# Designing a nanobody against a RelE/ParE family toxin

The target is a RelE/ParE family toxin from a type II toxin-antitoxin system.

Target sequence: MTQYTGKDIYADSNFEKEINLFPDDIREEMYLLFSELSDYGFLEYPNAKKLSGTDLFEVRVNHNGAWRCIYAYTQNHIVLLSAFRKKTMRTPLREINICLQRLTNLKN

Starting nanobody sequence: QVQLQESGGGLVQAGGSLRLSCTVSGRLSATALLGWFRQAAGKGREFVAAMKWEANIPYHTDSVKGRFTISKDSAKNTMYLQMNSLKPEDTAVYYCAHDPRGYGYDDPSEYINWGQGTQVTVSS

In silico complex, binder last:
């Protein structure tokens, strides 16, 4: 029996533009993971992980590159914030800052 | 091939509510969008709401936010549009539509399968 309940997912408009740049097979895989995330309210490593020092999480797909979608929990929802292809071992601080700004704008 | 059937239209007084249904047959990809569009007499089809089917991610046009809610029942393979606080300006034929690629939720030209439409009439 899981500890968590499902949550509705919303997407930032910039996220939509960003994920549409992913190859079709990667986009499809991401949306299957989003469906699982919505159903259970969380994803387990290696499909997702928390970004250290933040309240942000990343969904992870690792074929033909390292593909990432950053999300956060709000009071009653999950918000998809950014989508990018990771070129280094760590998520860039610039991407984290963009997500924090987008999250702040949605809370207001 | 995806096929769509709308139901639930009718005549209602301003301020009232209706729920439209769209029964979906066929297989939907993980990126698929299902959308609601409406067409008033003498006008083109305008975006009302859409959802990413698999992940249940909704989108609404600004004029219906807070009044209309898109949702689904996966067991019945049915999409809904709950319409509350209806206004005479909402009078139109409502269509459900399917876009397998999911790139442009508010662009009717991206949607390749369409239902037959259901009339919603809101009297003042």
């Amino acid at each position: 029996m899981t500890q968590y309940t499902g949550k509705d997912i919303y997407a930032d408009s910039n996220f939509e533009k960003e994920i549409n740049l992913f190859p079709d097979d990667i986009r499809e895989e991401m949306y299957l993971l989003f469906s699982e995330l919505s159903d259970y309210g969380f994803l387990e490593y290696p499909n997702a992980k928390k970004l250290s020092g933040t309240d942000l999480f990343e969904v992870r797909v690792n074929h033909n590159g390292a593909w990432r979608c950053i999300y956060a929990y709000t009071q009653n929802h999950i918000v998809l914030l950014s989508a990018f292809r990771k070129k280094t071992m760590r998520t860039p601080l610039r991407e984290i800052n963009i997500c924090l700004q987008r999250l702040t704008n949605l809370k207001n | 091939q995806v096929q769509l059937q709308e139901s639930g239209g009718g005549l209602v007084q301003a301020g009232g509510s209706l729920r439209l249904s769209c029964t979906v047959s066929g297989r939907l990809s993980a990126t698929a969008l299902l959308g609601w569009f409406r067409q008033a007499a003498g006008k083109g089809r305008e975006f009302v709401a859409a959802m990413k089917w698999e992940a249940n991610i909704p989108y609404h046009t600004d004029s219906v936010k807070g009044r209309f809610t898109i949702s689904k029942d996966s067991a019945k393979n049915t999409m809904y549009l709950q319409m509350n606080s209806l206004k005479p300006e909402d009078t139109a034929v409502y269509y459900c539509a399917h876009d397998p690629r999911g790139y442009g939720y508010d662009d009717p030209s991206e949607y390749i399968n369409w239902g037959q439409g259901t009339q919603v009439t809101v009297s003042s």

The structures and binding effects described here may be plausible, but all are computed predictions rather than measurements.

1. With I57W, predicted binding comes out far weaker than for the starting design. The binder's Ile57, in CDR2, rests against the target's strand residues Ile9 and Tyr10, and with tryptophan there the nanobody has no reliable placement. A likely reading is that the large, rigid ring does not fit where a compact branched chain does. The starting design remains the running best.

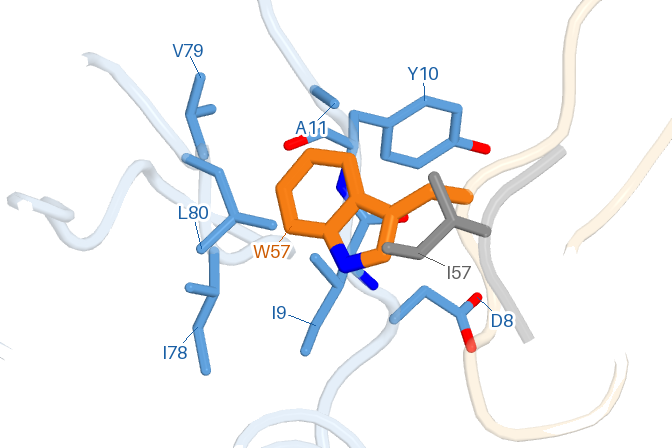
I57W overlaid on the earlier pose, with the old side chain in gray, the new one in orange and target residues, including Ile9, Tyr10 and Leu80, in blue. The close-ups each come from a single predicted structure, whose polar contacts are dashed; the discussion ignores those that don't recur across predictions.

2. The A30P and Y103L variant is predicted to bind more strongly than the running best. In CDR1, Pro30 touches the target's Glu28 and Leu32, just as alanine does. In CDR3, Leu103 keeps tyrosine's backbone hydrogen bond and packing with the target's Asn20, but gives up the contact with Arg27 and the hydrogen bond to Asp24. These contacts do not explain the gain. Proline may stiffen its loop helpfully, though neither substitution is tested alone here. Both are carried forward.

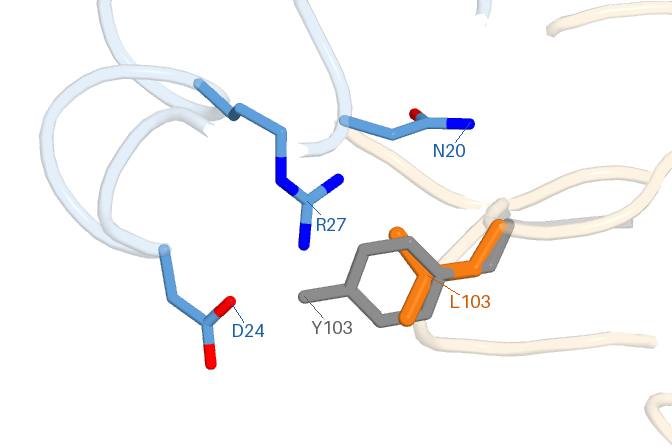
Y103L beside the target's Asn20, Asp24 and Arg27.

3. For P30N with R101K, predicted binding deteriorates sharply relative to the running best. Before the change, Pro30 lies against the target's Glu28 and Leu32, and the backbone of Arg101 in CDR3 hydrogen-bonds to the target's Arg27. Afterward, no dependable complex emerges. Lysine keeps the charge and could make the same backbone bond, which casts some suspicion on a polar asparagine beside Leu32, but either substitution could be responsible. Neither is kept.

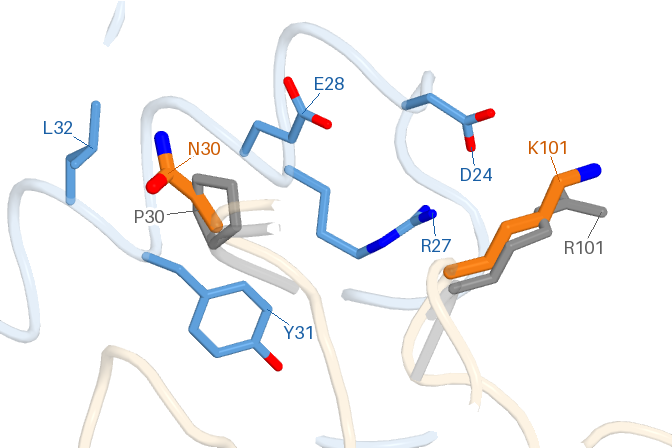
P30N and R101K with the target's Asp24, Arg27, Glu28, Tyr31 and Leu32.

4. In the E54D, N56H and Y59L variant, modelled recognition of the target is much poorer. All three sit in CDR2. In the running best, Glu54 touches the target's Leu32 and hydrogen-bonds to Ser35, Asn56 grazes Asp8 and Ile9, and Tyr59 both contacts and hydrogen-bonds to Glu16. The variant cannot be placed with confidence. Leucine lacks tyrosine's hydroxyl and aspartate has less reach than glutamate, so lost polar contacts are a possible cause. All three are dropped.

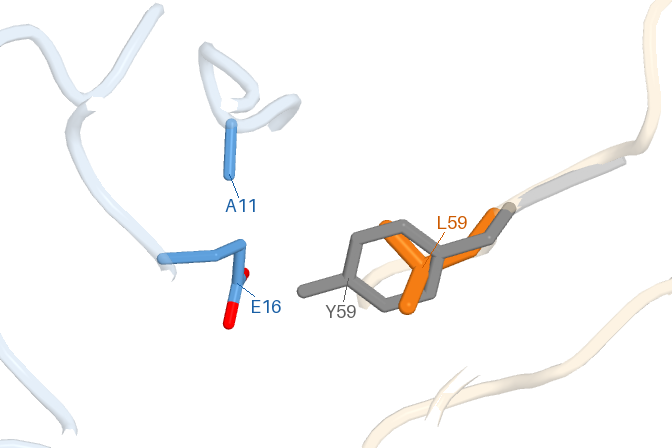
Y59L overlaid on the earlier pose, near the target's Ala11 and Glu16.

5. With K52M, computed binding comes out far weaker than for the running best. Lys52 in CDR2 leans on the target's Tyr31 and sits close to the like charge of Arg27. Methionine might seem a tidy way to keep the packing and remove the repulsion, yet it leaves no convincing bound arrangement. The contacts do not account for this, but the single substitution suggests that the charged, hydrogen-bonding tip matters. Lysine stays.

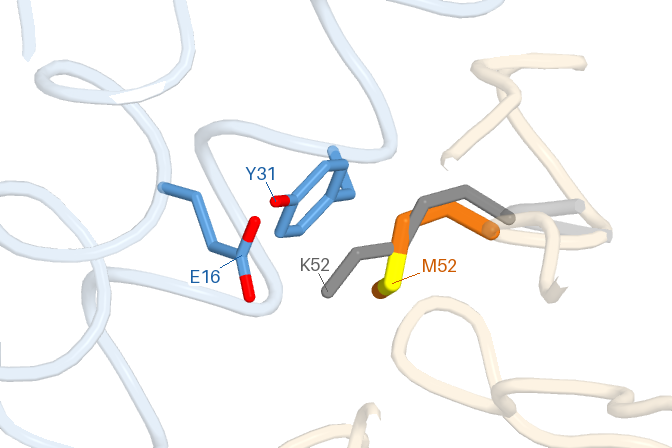
K52M with the target's Glu16 and Tyr31.

6. The P30S and A55G variant is expected to bind much less strongly. In the running best, Pro30 meets the target's Glu28 and Leu32, while the methyl group of Ala55 in CDR2 sits against the target's Phe34. The variant's position on the target is uncertain. Glycine removes that methyl group and both substitutions free up the backbone, so lost packing and looser loops may each contribute. The pair is discarded.

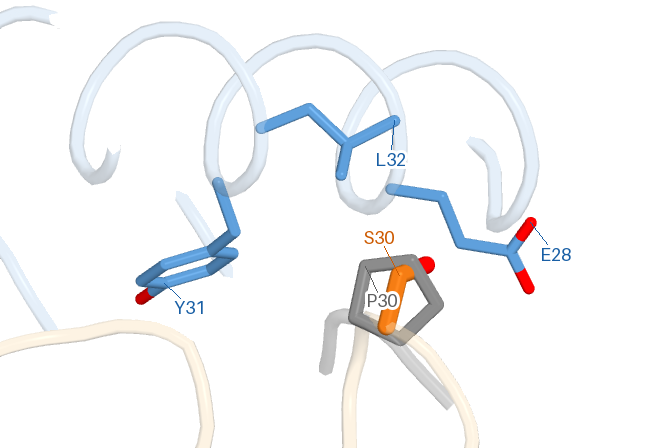
P30S overlaid on the earlier pose, beside the target's Glu28, Tyr31 and Leu32.

7. For P30R, Y59R and L103Y together, predicted binding falls far below that of the running best. The arginines look reasonable on charge alone, since Pro30 contacts the target's Glu28 and Tyr59 its Glu16, but no trustworthy complex results. Position 103, next to the target's Asn20, merely regains a tyrosine that the starting design accommodates. That points toward one or both arginines, which may fit poorly in place of rings. The running best is unchanged.

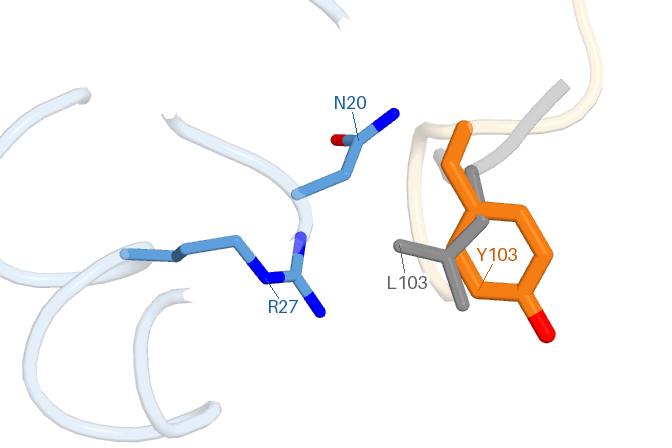
L103Y overlaid on the earlier pose, with the target's Asn20 and Arg27.

8. In the N56Y and Y105I variant, recognition of the target is predicted to be much poorer. Asn56 only brushes the target's Asp8 and Ile9, and Tyr105 in CDR3 hardly reaches the target's Glu16, yet replacing them leaves the nanobody without a clear docking position. Such faint contacts do not explain so large a loss. Crowding at position 56 or a change in loop shape is possible. Neither substitution is retained.

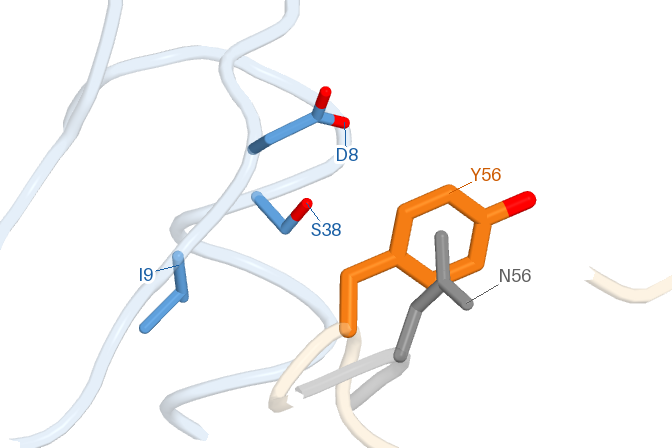
N56Y overlaid on the earlier pose, near the target's Asp8, Ile9 and Ser38.

9. With K52V, E54N and A55T, modelled binding comes out far weaker than for the running best. The original CDR2 residues line one target helix: Lys52 at Tyr31, Glu54 at Leu32 and Ser35, and Ala55 at Phe34. No contacts can be reliably assigned to their replacements. Valine removes lysine's charged tip, as methionine does, which could be enough, although threonine might also crowd Phe34. All three are set aside.

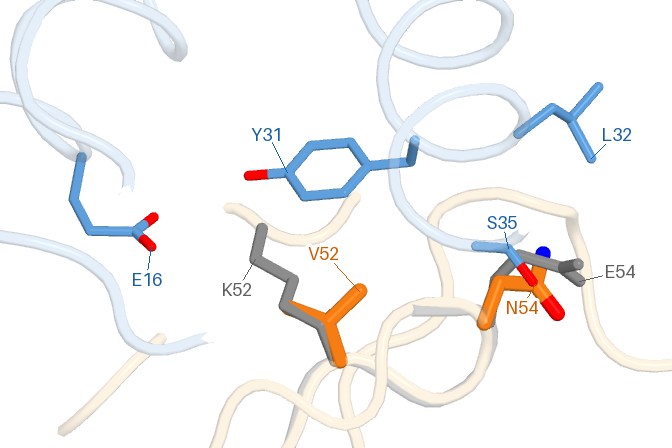
K52V and E54N overlaid on the earlier pose, with the target's Glu16, Tyr31, Leu32 and Ser35.

10. The K52I, P58W and L103Q variant is predicted to bind far less strongly. In the running best, Lys52 touches the target's Tyr31, Pro58 in CDR2 its Tyr10, and Leu103 its Asn20. The variant yields no credible bound structure. Another hydrophobic residue at position 52 fits the earlier pattern, but its effect cannot be separated from those of the bulky tryptophan and the polar glutamine. None is carried forward.

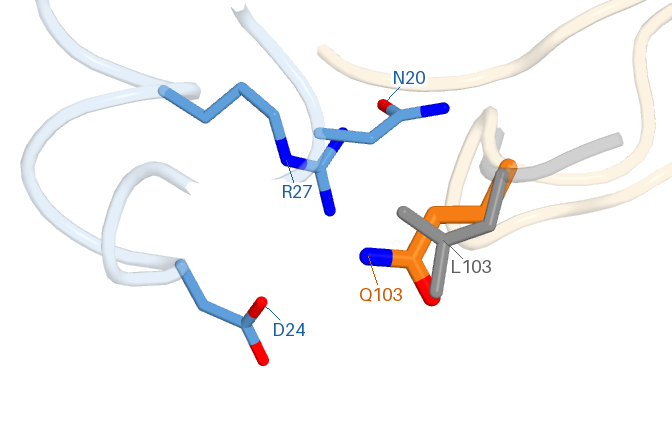
L103Q beside the target's Asn20, Asp24 and Arg27.

11. For E54V, P58L and L103Y, predicted binding improves on the running best. Val54 keeps the backbone hydrogen bond to the target's Ser35 but loses glutamate's other contacts. Leu58 touches the target's Asp8 as well as Tyr10 and forms a backbone-to-backbone hydrogen bond with Ile9. Unlike proline, leucine has a backbone NH, which may help CDR2 pair with this strand. Tyr103 keeps the Asn20 contacts, rests against the target's Arg27 and hydrogen-bonds to both Asp24 and Arg27. Elsewhere, the binder's Asn56 gains hydrogen bonds to Asp8 and the Ile9 backbone, and its Thr31 reaches the target's Tyr31. The credit belongs to the set, which becomes the running best.

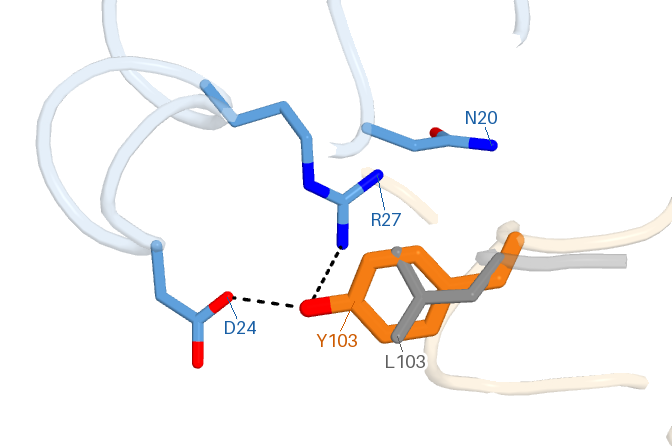
L103Y with the target's Asn20, Asp24 and Arg27.

12. In the I57T and Y103R variant, computed recognition of the target is much poorer. The binder's Ile57 now nestles among the target's Ile9, Tyr10, Tyr31 and Leu80, while Tyr103 spans Asn20, Asp24 and Arg27. With both replaced, the model finds no secure placement. Threonine is probably too small and polar for that hydrophobic patch, and arginine would bring a positive charge near Arg27. Either could do the damage, and both are dropped.

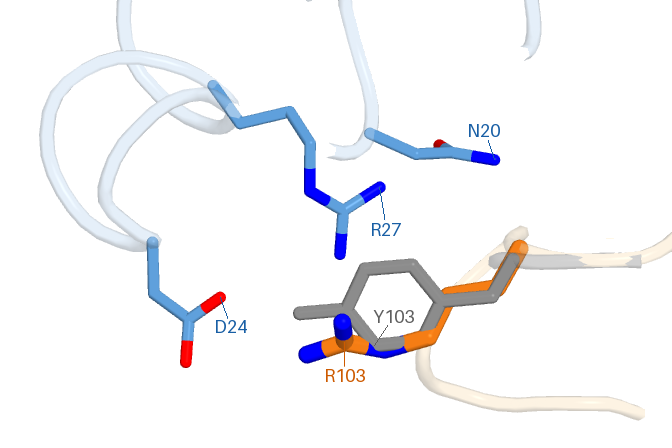
Y103R overlaid on the earlier pose, near the target's Asn20, Asp24 and Arg27.

13. With T31V and Y103F, predicted binding comes out about equal to the running best. Each substitution removes a hydroxyl while roughly preserving shape. Val31 in CDR1 keeps threonine's contacts with the target's Arg27, Glu28 and Tyr31. Phe103 loses the hydrogen bonds to Asp24 and Arg27, but retains the packing against Asn20 and Arg27 and the backbone bond to Asn20. Shape therefore seems to matter more than the hydroxyls here. With no gain, Thr31 and Tyr103 stay.

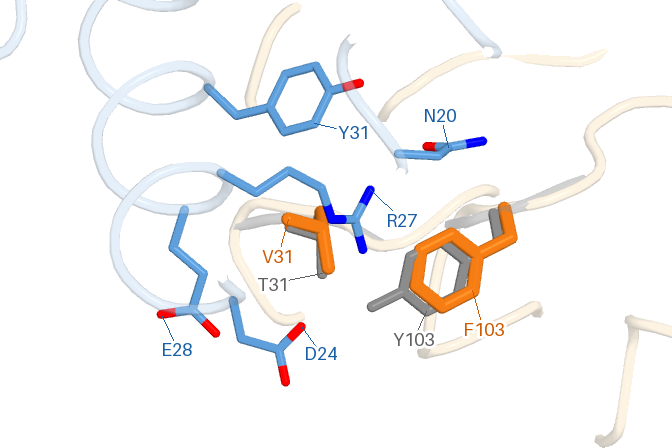
Y103F and T31V with the target's Asn20, Asp24, Arg27, Glu28 and Tyr31.

14. The I57M and Y103N variant is expected to bind much less strongly. Met57 still reaches the target's Ile9, Tyr31 and Leu80 but loses Tyr10. Asn103 keeps hydrogen bonds to the target's Asn20 and Arg27, yet no longer packs against either and loses the bond to Asp24. Since the phenylalanine variant manages without that bond, reduced packing at one or both positions is the likelier cause. The running best stands.

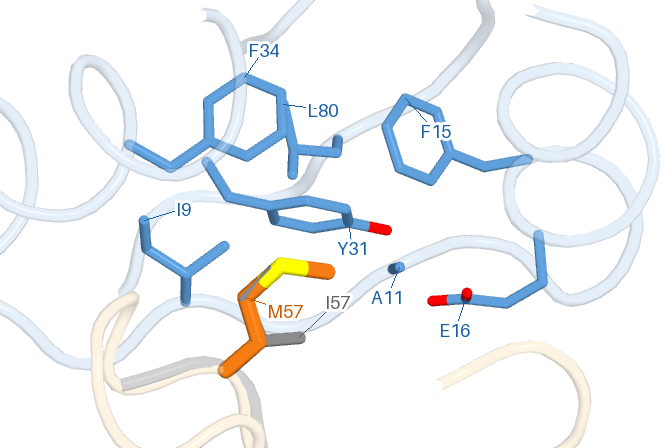
I57M among target residues including Ile9, Phe15, Tyr31, Phe34 and Leu80.

15. For P30A, predicted binding persists roughly unchanged. In the running best, Pro30 touches the target's Leu32, whereas alanine touches Glu28. The binder's Thr31 also loses its contact with Glu28, and its Asn56 loses the hydrogen bonds to Asp8 and Ile9, at no clear cost. Neither proline nor those bonds appear essential in this setting, but the reversal offers no advantage, so Pro30 remains.

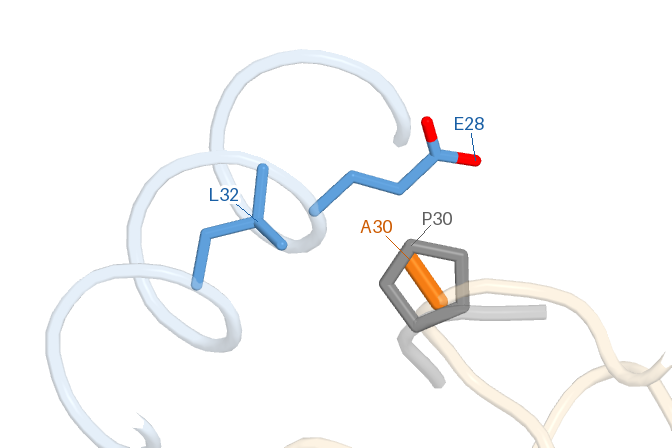
P30A beside the target's Glu28 and Leu32.

16. In the K52R variant, recognition of the target is predicted to be better. Like lysine in the running best, Arg52 lies against the target's Tyr31, hydrogen-bonds to it and sits near Arg27. It also forms a salt bridge with the target's Glu16, plausibly because its longer side chain and broad charged tip can serve two partners. In CDR3, the Gly102 backbone gains a hydrogen bond to Arg27 while Tyr103 loses its own. This substitution is made alone, so it earns the credit, and it is kept.

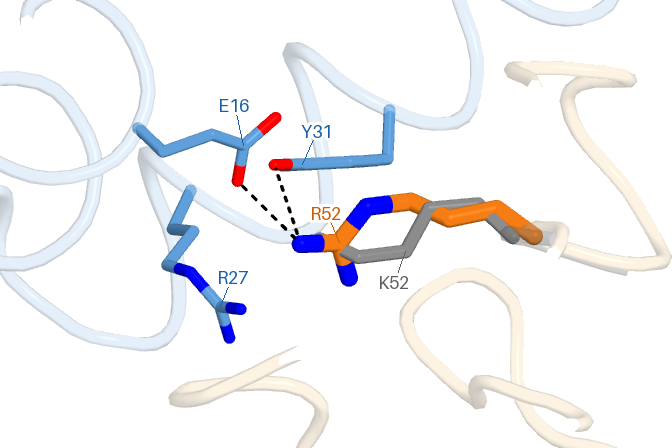
K52R with the target's Glu16, Arg27 and Tyr31.

The best design overall carries A30P, K52R, E54V and P58L. It is predicted to bind far better than the starting nanobody, and its interface is modelled with confidence.

Final sequence: QVQLQESGGGLVQAGGSLRLSCTVSGRLSPTALLGWFRQAAGKGREFVAAMRWVANILYHTDSVKGRFTISKDSAKNTMYLQMNSLKPEDTAVYYCAHDPRGYGYDDPSEYINWGQGTQVTVSS

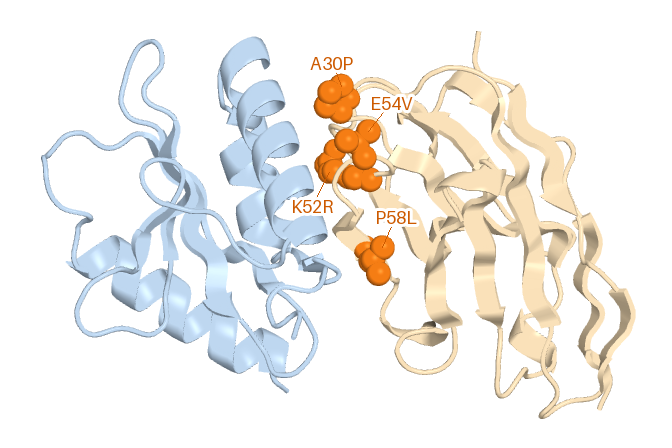
The whole final complex, with the target in pale blue, the binder in pale orange and the side chains that differ from the start as orange spheres.

Against this target, the predictions favor an interface carried mainly by CDR2. Binder position 52 does best with a long, positive side chain, especially an arginine that reaches the target's Glu16 and Tyr31. Position 57 suits isoleucine, set among the target's Ile9, Tyr10, Tyr31 and Leu80. Leucine at 58, with its backbone bond to Ile9, and valine at 54 are favored as part of a combination. Ala55 against the target's Phe34, Asn56 at Asp8, and Tyr59 and Tyr105 at Glu16 look worth preserving, as does Arg101, though each is only ever changed alongside others.

Outside CDR2, the best-ranked designs place an aromatic ring at 103 against the target's Asn20 and Arg27, with the hydroxyl apparently optional. They accept proline or alanine at 30, and threonine or valine at 31. The clearest things to avoid are tryptophan at 57 and methionine at 52. Combined substitutions also argue, less firmly, against other hydrophobic residues at 52, threonine or methionine at 57, and polar, nonaromatic side chains at 30 and 103.